# Heavy- and Light-Chain Mutations in an Antibody Fv Against a YheU Family Protein

The target is a YheU family protein from Neptunomonas.

Target sequence: MIVPIESISAEALEGLIEEFVTRDGTDYGYEETPLISRVEQVKKKLKNKEIVVLFNEATDEVNLVLSERLKG

Starting antibody Fv, heavy chain then light chain, each numbered sequentially: VH: QVQLVQSGAEVKKPGSSVKVSCKTSGGTLTNPYTNWVRQAPGQGPEWMGRVNLDSGSTNYAQKFQGRITITADKSTSTAYMELSSLTSEDTAIYYCARRSDDGYIRGFYYWGQGTLVTVSS VL: QSVLTQPPSASGTPGQRVTISCSGSSSNIGQLGVNWYQHLPGTAPKLLMSSGNERPSGVPARFSGSKSGTSASLAISGLRSEDEADYYCASIDLKNLERVFGGGTKLTVL

The two are predicted to dock like this:
């Protein structure tokens, strides 16, 4: 189920984005990308619908997923 | 047979913190979330938050944001819920809860026995 | 201040059919439906119904559920004295990304 970001509260969306960007602490090459920059990149991709909020009813997961991966 | 076993009852002073544990034993579940729900006297239940036992990822109810920390020990299948800055309004029975692996059942099928936390001065 | 609204009480006589209502919103029941819990004092809640009308193993068939728009109902046919309990509805609210509950309905079997 795709959840429109416009229907999510600002506080809930911020928490979801922060959880997503901190989920895997893998370094990005020689320099770790700052959290603020990762959060802003996710916000931009959500705004342009490159990624969407997906609620998985089978697993209770709320994830950010590439819109292209939903083309089954 | 899956069971959720919680730590024992606690009596706390206002301003202090409490940490309640919840161990999943007797089997494994593929849905990785341990949820925390409390119920104060005369009130309906309140969902407080959850932790993914595999990844440690958390989601908190807005009401508790800033006072709650939920953690996981994957090796023991144990979740911990810590609530700080306690007041008498935090007096409640605290439950952990999990879904079953039955894909048609989305509600919380497994519940811990409950942990009474009393906050009094 | 429960997010979902239930009547505080309900009653019936043995053998009757009783319904318990639950009102939510388009951000919770309207999207993901409802779960129902039976709560006996001194015990943990018991999952009674899921996703509106999915019945867990061990729950008698006389319990059934329905959903219409942003509201849901639990029905108990063939009412028995052991059905006297508190009943809570629950859902997932997609506006706040939280689980939400009703305030509960105390069912009395007369």
């Amino acid at each position: 189920m795709i959840v429109p970001i416009e229907s999510i509260s600002a506080e809930a969306l911020e928490g979801l984005i922060e959880e997503f960007v901190t989920r895997d602490g893998t370094d990005y090459g020689y320099e770790e990308t700052p959290l603020i920059s990762r959060v802003e990149q996710v916000k931009k991709k959500l705004k342009n619908k490159e990624i969407v909020v997906l609620f998985n009813e089978a697993t209770d997961e709320v994830n950010l997923v590439l819109s292209e991966r939903l083309k089954g | 047979q899956v069971q959720l076993v919680q730590s024992g009852a606690e009596v706390k002073k206002p301003g202090s913190s409490v940490k309640v544990s919840c161990k999943t034993s007797g089997g494994t579940l593929t849905n990785p979330y341990t949820n925390w729900v409390r119920q104060a006297p005369g009130q309906g239940p309140e969902w407080m938050g959850r932790v993914n036992l595999d990844s440690g990822s958390t989601n908190y109810a807005q009401k508790f944001q800033g006072r709650i920390t939920i953690t996981a020990d994957k090796s023991t299948s144990t979740a911990y819920m810590e609530l700080s800055s306690l007041t008498s309004e935090d007096t409640a029975i605290y439950y952990c809860a999990r879904r079953s692996d039955d894909g048609y059942i989305r509600g919380f099928y497994y519940w811990g026995q409950g942990t009474l936390v009393t906050v009094s001065s | 201040q429960s997010v979902l609204t239930q009547p505080p009480s309900a009653s019936g006589t043995p053998g009757q059919r009783v319904t318990i209502s639950c009102s939510g919103s388009s951000s919770n029941i309207g999207q993901l439906g409802v779960n129902w819990y039976q709560h006996l004092p001194g015990t943990a809640p018991k999952l009674l119904m899921s996703s509106g009308n999915e019945r867990p193993s061990g729950v008698p068939a006389r319990f059934s559920g329905s959903k219409s728009g942003t509201s849901a109902s639990l029905a108990i046919s063939g009412l028995r004295s052991e059905d006297e309990a508190d009943y809570y509805c629950a859902s997932i609210d997609l506006k706040n990304l939280e689980r939400v509950f009703g305030g509960g309905t105390k069912l009395t079997v007369l």

Every structure and every outcome below was computed by predicting the complex and scoring its interface; none was measured.

1. The first variant, with the starting design as the parent, combined heavy-chain Arg99 to Tyr with light-chain Arg99 to Ser. Both arginines, in the third CDR of their chains, packed on target Asp60 and formed salt bridges with it; the heavy-chain one also bonded to the backbone of Glu57 and Ala58. The pair was predicted to be severely damaging, and the parent stayed. The model placed neither new residue reliably. Removing two positive charges from around Asp60 is a plausible cause, though the mutations were not separated.

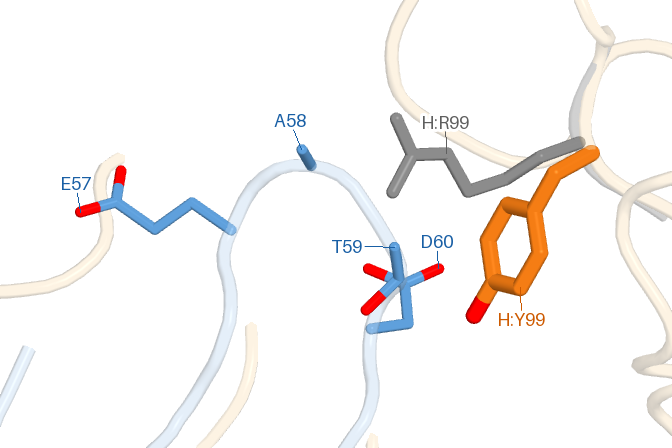
Heavy-chain Arg99 to Tyr, laid onto the earlier design's pose, with the old side chain gray, the new one orange and target residues Glu57, Ala58, Thr59 and Asp60 blue. Throughout, dashed lines are the polar contacts of just the one model drawn; the text follows the consensus of the predictions, so the two can differ.

2. The next variant joined heavy-chain Thr58 to Asp, in CDR-H2, with light-chain Leu97 to Lys, in CDR-L3. Thr58 only came near target Glu19, whereas Leu97 packed among Ile8, Ala12, Leu16 and Val62. The calculation strongly disfavored the change, and the parent was kept. No dependable placement emerged for either residue. Lysine's charge probably suits that nonpolar pocket poorly, but Asp58 may have contributed.

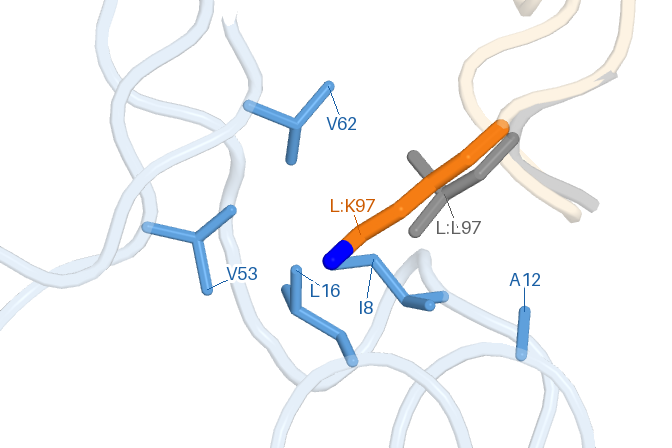
Light-chain Leu97 to Lys, laid onto the earlier design's pose, near target residues Ile8, Ala12, Leu16, Val53 and Val62.

3. Light-chain Lys95 to Ile was tried alone. Lys95 met target Ser9 through its own backbone, hydrogen bonding to both the backbone and the side chain of that serine. The mutation was expected to hurt, and the parent remained. The new residue had no trustworthy placement. Because the old bonds came from the backbone, a lost side-chain bond cannot account for the result, and the cause stays open.

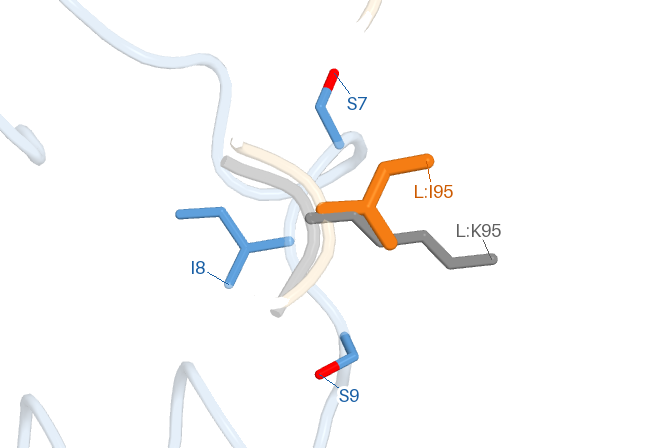
Light-chain Lys95 to Ile, near target residues Ser7, Ile8 and Ser9.

4. Another single mutation took light-chain Leu97 to Phe, in the pocket formed by target Ile8, Ala12, Leu16 and Val62. It was predicted to be advantageous and became the new parent. Phe97 kept Ile8, Leu16 and Val62, gave up Ala12, and added Val3 and Phe55. Elsewhere, heavy-chain Ser57 lost its hydrogen bond to Glu19, heavy-chain Gln62 its packing on Glu11, and light-chain Leu94 its packing on Phe55. The larger aromatic surface probably outweighed those losses.

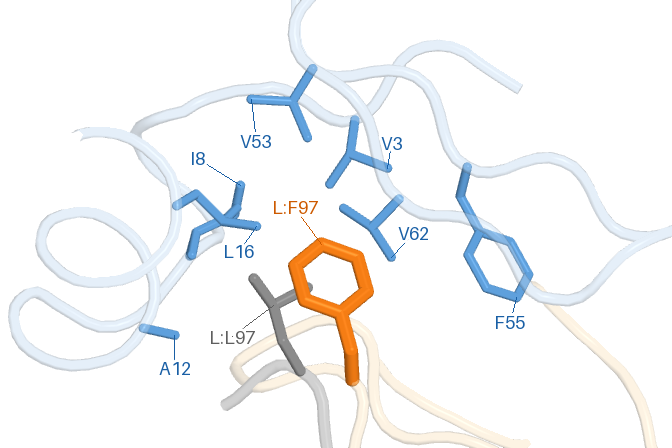
Light-chain Leu97 to Phe, near target residues Val3, Ile8, Ala12, Leu16, Val53, Phe55 and Val62.

5. This variant carried heavy-chain Arg50 to Tyr, light-chain Lys95 to Gln and light-chain Phe97 to Leu. In the parent, the Arg50 side chain bonded to the backbone of target Asp60, Lys95 held Ser9 through its backbone, and Phe97 filled the nonpolar pocket. The trio was computed to be highly unfavorable and was dropped. The binder shifted: Tyr50 found no steady contact, Gln95 kept only the backbone pairing with Ser9, and Leu97 reached just Ala12 and Val62. Shrunken nonpolar contact may have contributed, but no single mutation can be blamed.

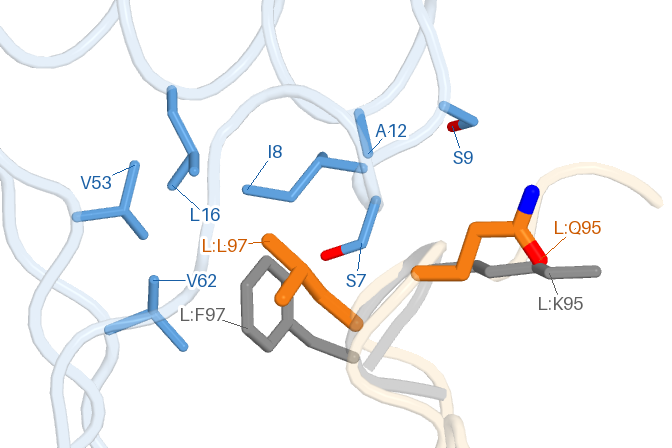
Light-chain Phe97 to Leu and Lys95 to Gln, near target residues Ser7, Ile8, Ser9, Ala12, Leu16, Val53 and Val62.

6. Heavy-chain Tyr33 to Gln, heavy-chain Arg50 to Asn and light-chain Arg99 to Asp came next. Tyr33, in CDR-H1, packed on and hydrogen bonded to target Glu61; Arg50 bonded to the backbone of Asp60; light-chain Arg99 formed a salt bridge with Asp60. The variant was predicted to bind more weakly, so the parent stood. In a different pose, Gln33 packed on Ala10, Asn50 merely approached Ala10 and Glu11, and Asp99 lay against Glu11. That last pairing sets two negative charges together, a likely penalty.

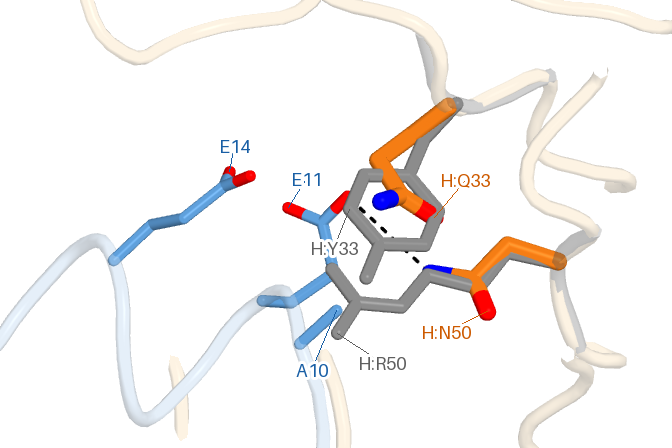
Heavy-chain Tyr33 to Gln and Arg50 to Asn, with the old binder laid onto the new pose, near target residues Ala10, Glu11 and Glu14.

7. Here heavy-chain Asn52 became Tyr, light-chain Leu94 became Gly and light-chain Arg99 became Glu. Asn52 sat close to target Glu61 without a firm contact, Leu94 packed on Met1 and Val3, and Arg99 held its salt bridge with Asp60. The calculation disfavored this variant by a wide margin, leaving the parent in place. None of the new residues was placed with confidence. Reversing the charge opposite Asp60 is one likely fault; removing the leucine side chain is another.

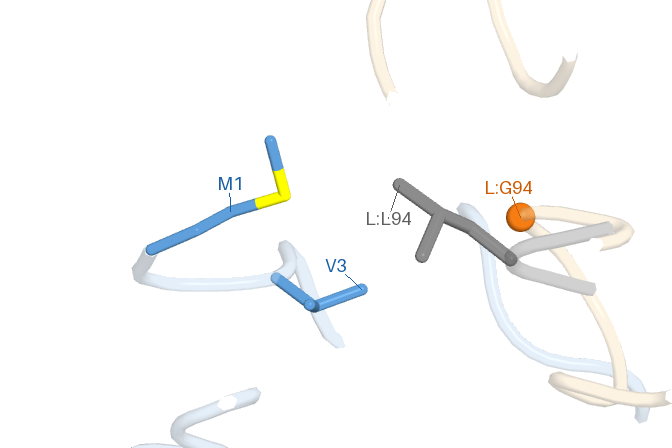
Light-chain Leu94 to Gly, laid onto the earlier design's pose, near target residues Met1 and Val3.

8. Heavy-chain Arg50 to Pro was paired with light-chain Arg99 to Tyr. The two arginines respectively bonded to the backbone of target Asp60 and formed a salt bridge with its side chain. The pair was predicted to be greatly damaging, and the parent was retained. The pose changed, leaving Pro50 near Ala10 and Tyr99 near Glu11, neither firmly engaged. Loss of positive charge near Asp60 fits the result, without dividing the blame.

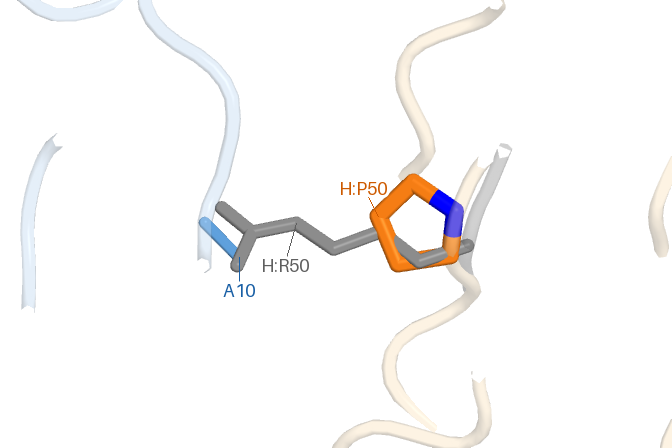
Heavy-chain Arg50 to Pro, with the old binder laid onto the new pose, near target residue Ala10.

9. Three mutations were made together: heavy-chain Arg50 to Tyr, heavy-chain Ser57 to Lys and light-chain Lys95 to His. Arg50 bonded to the backbone of target Asp60, Ser57 had no steady contact, and Lys95 held Ser9 through its backbone. The variant was favored by the calculation and became the new parent. Tyr50 now bonded to the backbone of Val62. Lys57 bonded to Asn63 and packed on it and on Arg23, despite the like charge. His95 kept its backbone pairing with Ser9, and its side chain reached the backbone of Ser7. Heavy-chain Arg106 also switched its salt bridge to Asp60, while heavy-chain Arg99 lost some contacts. The added polar contacts may explain the gain, but only as a group.

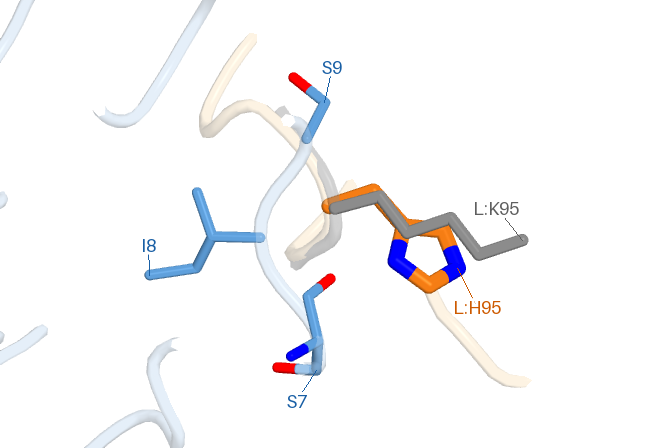
Light-chain Lys95 to His, near target residues Ser7, Ile8 and Ser9.

10. Heavy-chain Lys57 to Tyr was combined with light-chain Leu94 to Arg. Lys57 contacted target Arg23 and Asn63, while Leu94 packed on Met1 and Phe55. The result was expected to hurt badly, and the parent held. Tyr57 packed on Glu19, Arg23 and Asn63 but lost the hydrogen bond to Asn63; Arg94 only came near Ser7. Heavy-chain Thr58 even gained hydrogen bonds to Glu19. Replacing a nonpolar side chain with a charged one at 94 may be the larger problem, though this was not isolated.

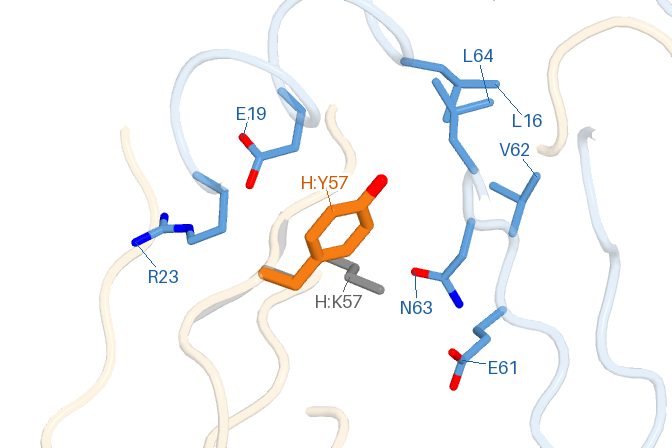
Heavy-chain Lys57 to Tyr, near target residues Leu16, Glu19, Arg23, Glu61, Val62, Asn63 and Leu64.

11. Three heavy-chain mutations followed: Tyr33 to Gln, Tyr50 to Arg and Lys57 to Gln. Tyr33 bonded to and packed on target Glu61, Tyr50 bonded to the backbone of Val62, and Lys57 engaged Arg23 and Asn63. Together they were predicted to be tolerated, with essentially no net change, and were not carried forward. Gln33 kept the hydrogen bond to Glu61, Arg50 returned to the backbone of Asp60, and Gln57 made no firm contact. New bonds from heavy-chain Asn31, Asn52 and Arg99 probably offset losses in the light chain.

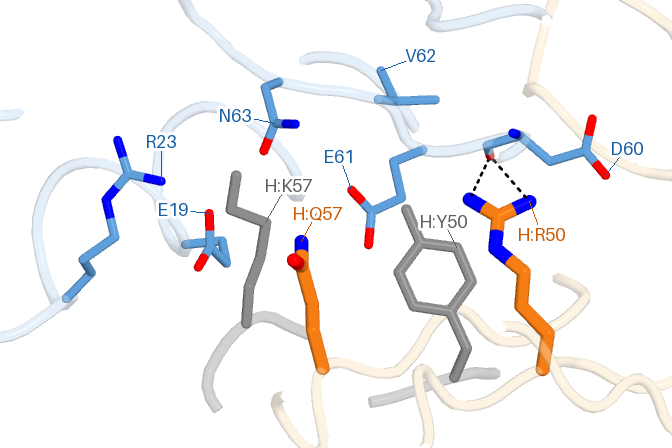
Heavy-chain Lys57 to Gln and Tyr50 to Arg, near target residues Glu19, Arg23, Asp60, Glu61, Val62 and Asn63.

12. This variant held heavy-chain Thr58 to Ala, heavy-chain Arg106 to Lys and light-chain Phe97 to Tyr. Thr58 was merely near target Glu19, Arg106 formed a salt bridge with Asp60, and Phe97 packed among Val3, Ile8, Leu16, Val53, Phe55 and Val62. It was predicted to bind far more weakly, and the parent stayed. In another pose, Ala58 and Lys106 lacked steady contacts, while Tyr97 moved to Val65, Leu66, Arg69 and Leu70. Tyrosine's polar hydroxyl may fit the original pocket poorly, but the other changes confuse the reading.

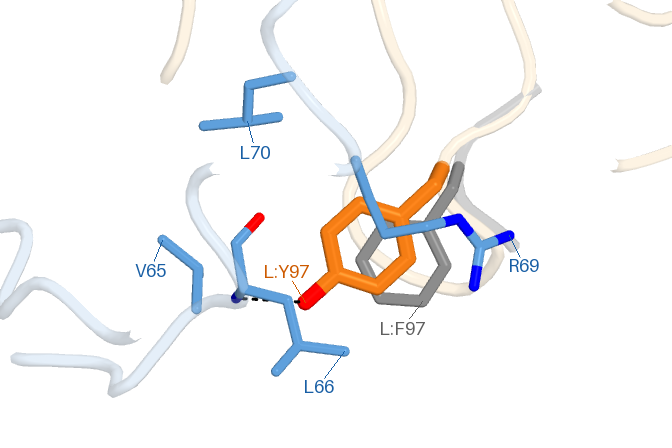
Light-chain Phe97 to Tyr, with the old binder laid onto the new pose, near target residues Val65, Leu66, Arg69 and Leu70.

13. Heavy-chain Tyr33 to Arg accompanied heavy-chain Arg99 to Asn. Tyr33 contacted target Glu61; Arg99 bonded to the backbone of Ala58 and formed a salt bridge with Asp60. The calculation found the pair neutral, so the parent was unchanged. Arg33 bonded to the backbone of Thr59 and packed on Thr59, Asp60 and Glu61, while Asn99 only came near Asp60. The positive charge gained at 33 may have compensated for the one lost at 99.

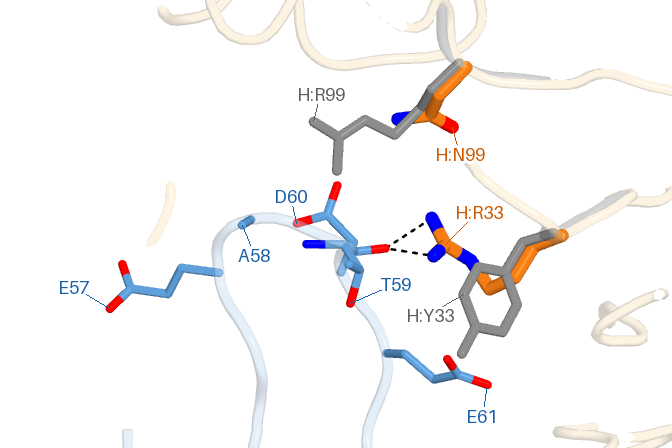
Heavy-chain Tyr33 to Arg and Arg99 to Asn, near target residues Glu57, Ala58, Thr59, Asp60 and Glu61.

14. Heavy-chain Tyr33 to Ile was joined by light-chain Phe97 to Leu. Tyr33 bonded to and packed on target Glu61, and Phe97 occupied its broad nonpolar pocket. The pair was computed to be favorable and became the new parent. Ile33 still packed on Glu61, and Leu97 held Ile8, Ala12 and Val62. Heavy-chain Asn52 now hydrogen bonded to Glu61, which may make up for the tyrosine's lost bond. Which mutation helped is unresolved.

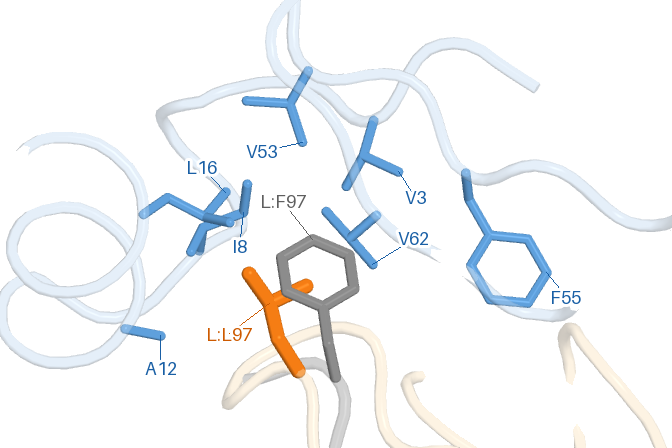
Light-chain Phe97 to Leu, near target residues Val3, Ile8, Ala12, Leu16, Val53, Phe55 and Val62.

15. Light-chain Leu32 to Met, in CDR-L1, was tested with light-chain His95 to Gln. Leu32 packed on target Phe55; His95 paired with the backbone of Ser9, and its side chain bonded to that of Ser7. The variant was predicted to be tolerated, without improvement, and the parent remained. Met32 still packed on Phe55, and Gln95 kept only the Ser9 pairing. Similar nonpolar character at 32 probably helped preserve the fit.

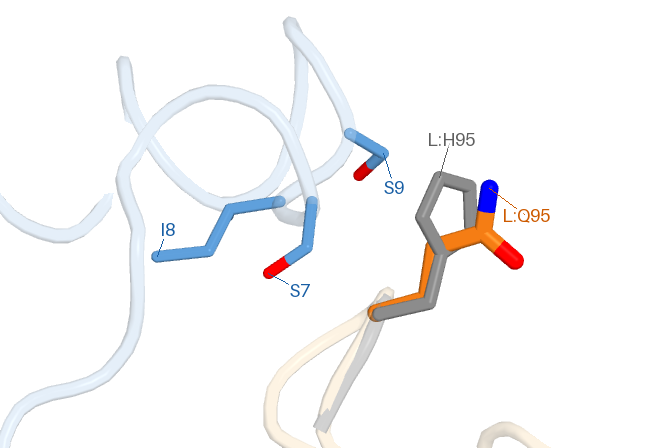
Light-chain His95 to Gln, near target residues Ser7, Ile8 and Ser9.

16. The same His95 to Gln mutation was then paired with light-chain Asn96 to His. Asn96 lay near target Ser9 and Ala12 without a firm contact. No meaningful change was predicted, and the parent was kept. Gln95 again retained the backbone pairing with Ser9 but not the bond to Ser7, and His96 stayed as loosely placed as Asn96. The surviving backbone pairing may explain the tolerance.

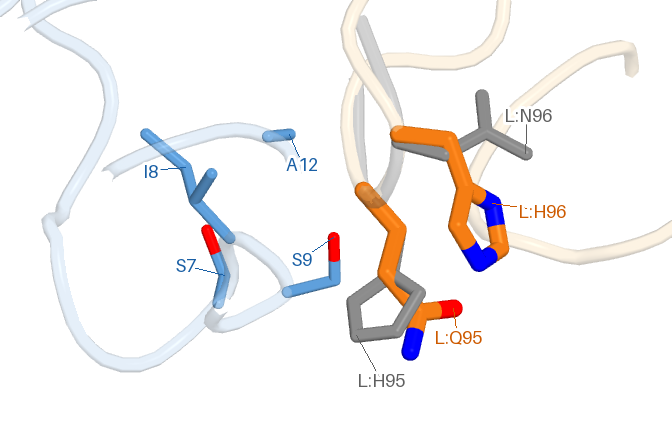
Light-chain His95 to Gln and Asn96 to His, near target residues Ser7, Ile8, Ser9 and Ala12.

17. Heavy-chain Ser55 to Asp, in CDR-H2, was made alone at a position with no steady target contact. It was computed to be neutral, and the parent stayed. Asp55 brought a negative charge toward target Glu61, but apparently not near enough to matter.

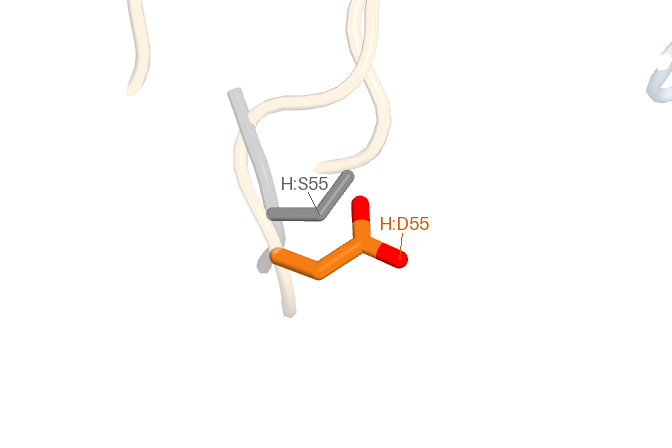
Heavy-chain Ser55 to Asp, with no target residue close enough to be drawn.

18. Heavy-chain Thr58 to Ile was also made alone. The backbone of Thr58 hydrogen bonded to target Glu19. The mutation was predicted to be tolerated, neither helping nor hurting, and was not adopted. Ile58 kept that bond and added packing on Glu19. Survival of the backbone bond probably explains why the swap mattered so little.

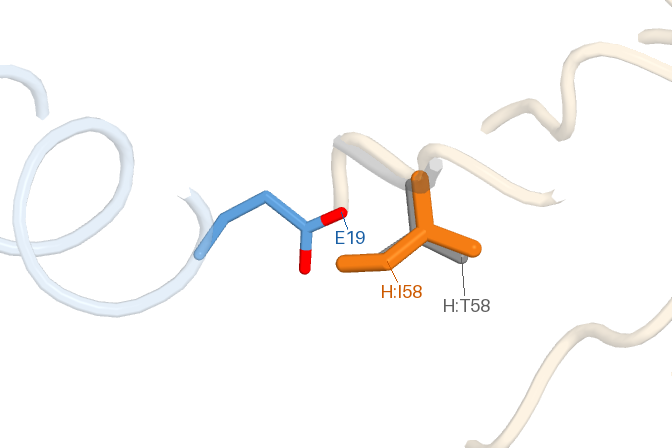
Heavy-chain Thr58 to Ile, near target residue Glu19.

The best design overall was the variant of trial 14, predicted to bind far more tightly than the start. It differs by heavy-chain Tyr33 to Ile, Arg50 to Tyr and Ser57 to Lys, and light-chain Lys95 to His; light-chain 97 is again leucine.

Final design: VH: QVQLVQSGAEVKKPGSSVKVSCKTSGGTLTNPITNWVRQAPGQGPEWMGYVNLDSGKTNYAQKFQGRITITADKSTSTAYMELSSLTSEDTAIYYCARRSDDGYIRGFYYWGQGTLVTVSS VL: QSVLTQPPSASGTPGQRVTISCSGSSSNIGQLGVNWYQHLPGTAPKLLMSSGNERPSGVPARFSGSKSGTSASLAISGLRSEDEADYYCASIDLHNLERVFGGGTKLTVL

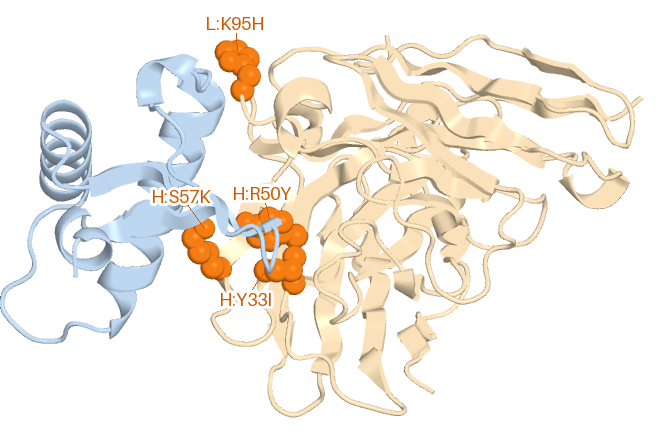
The whole final complex, with the target pale blue, the binder pale orange, and the side chains that differ from the start shown as orange spheres.

## What this target wants from a binder

The predictions favor a nonpolar light-chain residue at 97, facing target Ile8, Ala12 and Val62. Leucine and phenylalanine both appeared in improved designs, and their order depended on the surroundings; lysine and tyrosine appeared only in strongly disfavored groups. Leucine at light-chain 94, against Val3 and Phe55, also looks worth keeping, since glycine and arginine fared badly there, though never alone.

Around acidic Glu57 and Asp60, the predictions favor positive charge. Every replacement of light-chain Arg99 came in a losing combination, so keeping it is the cautious choice. Heavy-chain Arg99 and Arg106 also serve this patch, but Arg99 to Asn was tolerated alongside a new arginine at 33. New negative charge facing these acids is best avoided, although Asp55, farther away, was harmless.

At light-chain 95, polar histidine or glutamine can keep the backbone pairing with Ser9, while isoleucine was disfavored on its own. Heavy-chain 33, 50 and 57 are more adaptable: isoleucine, tyrosine and lysine serve in the best design, yet other sets were predicted to do equally well, and tyrosine at 50 also appeared in a poor combination. These positions are best judged together.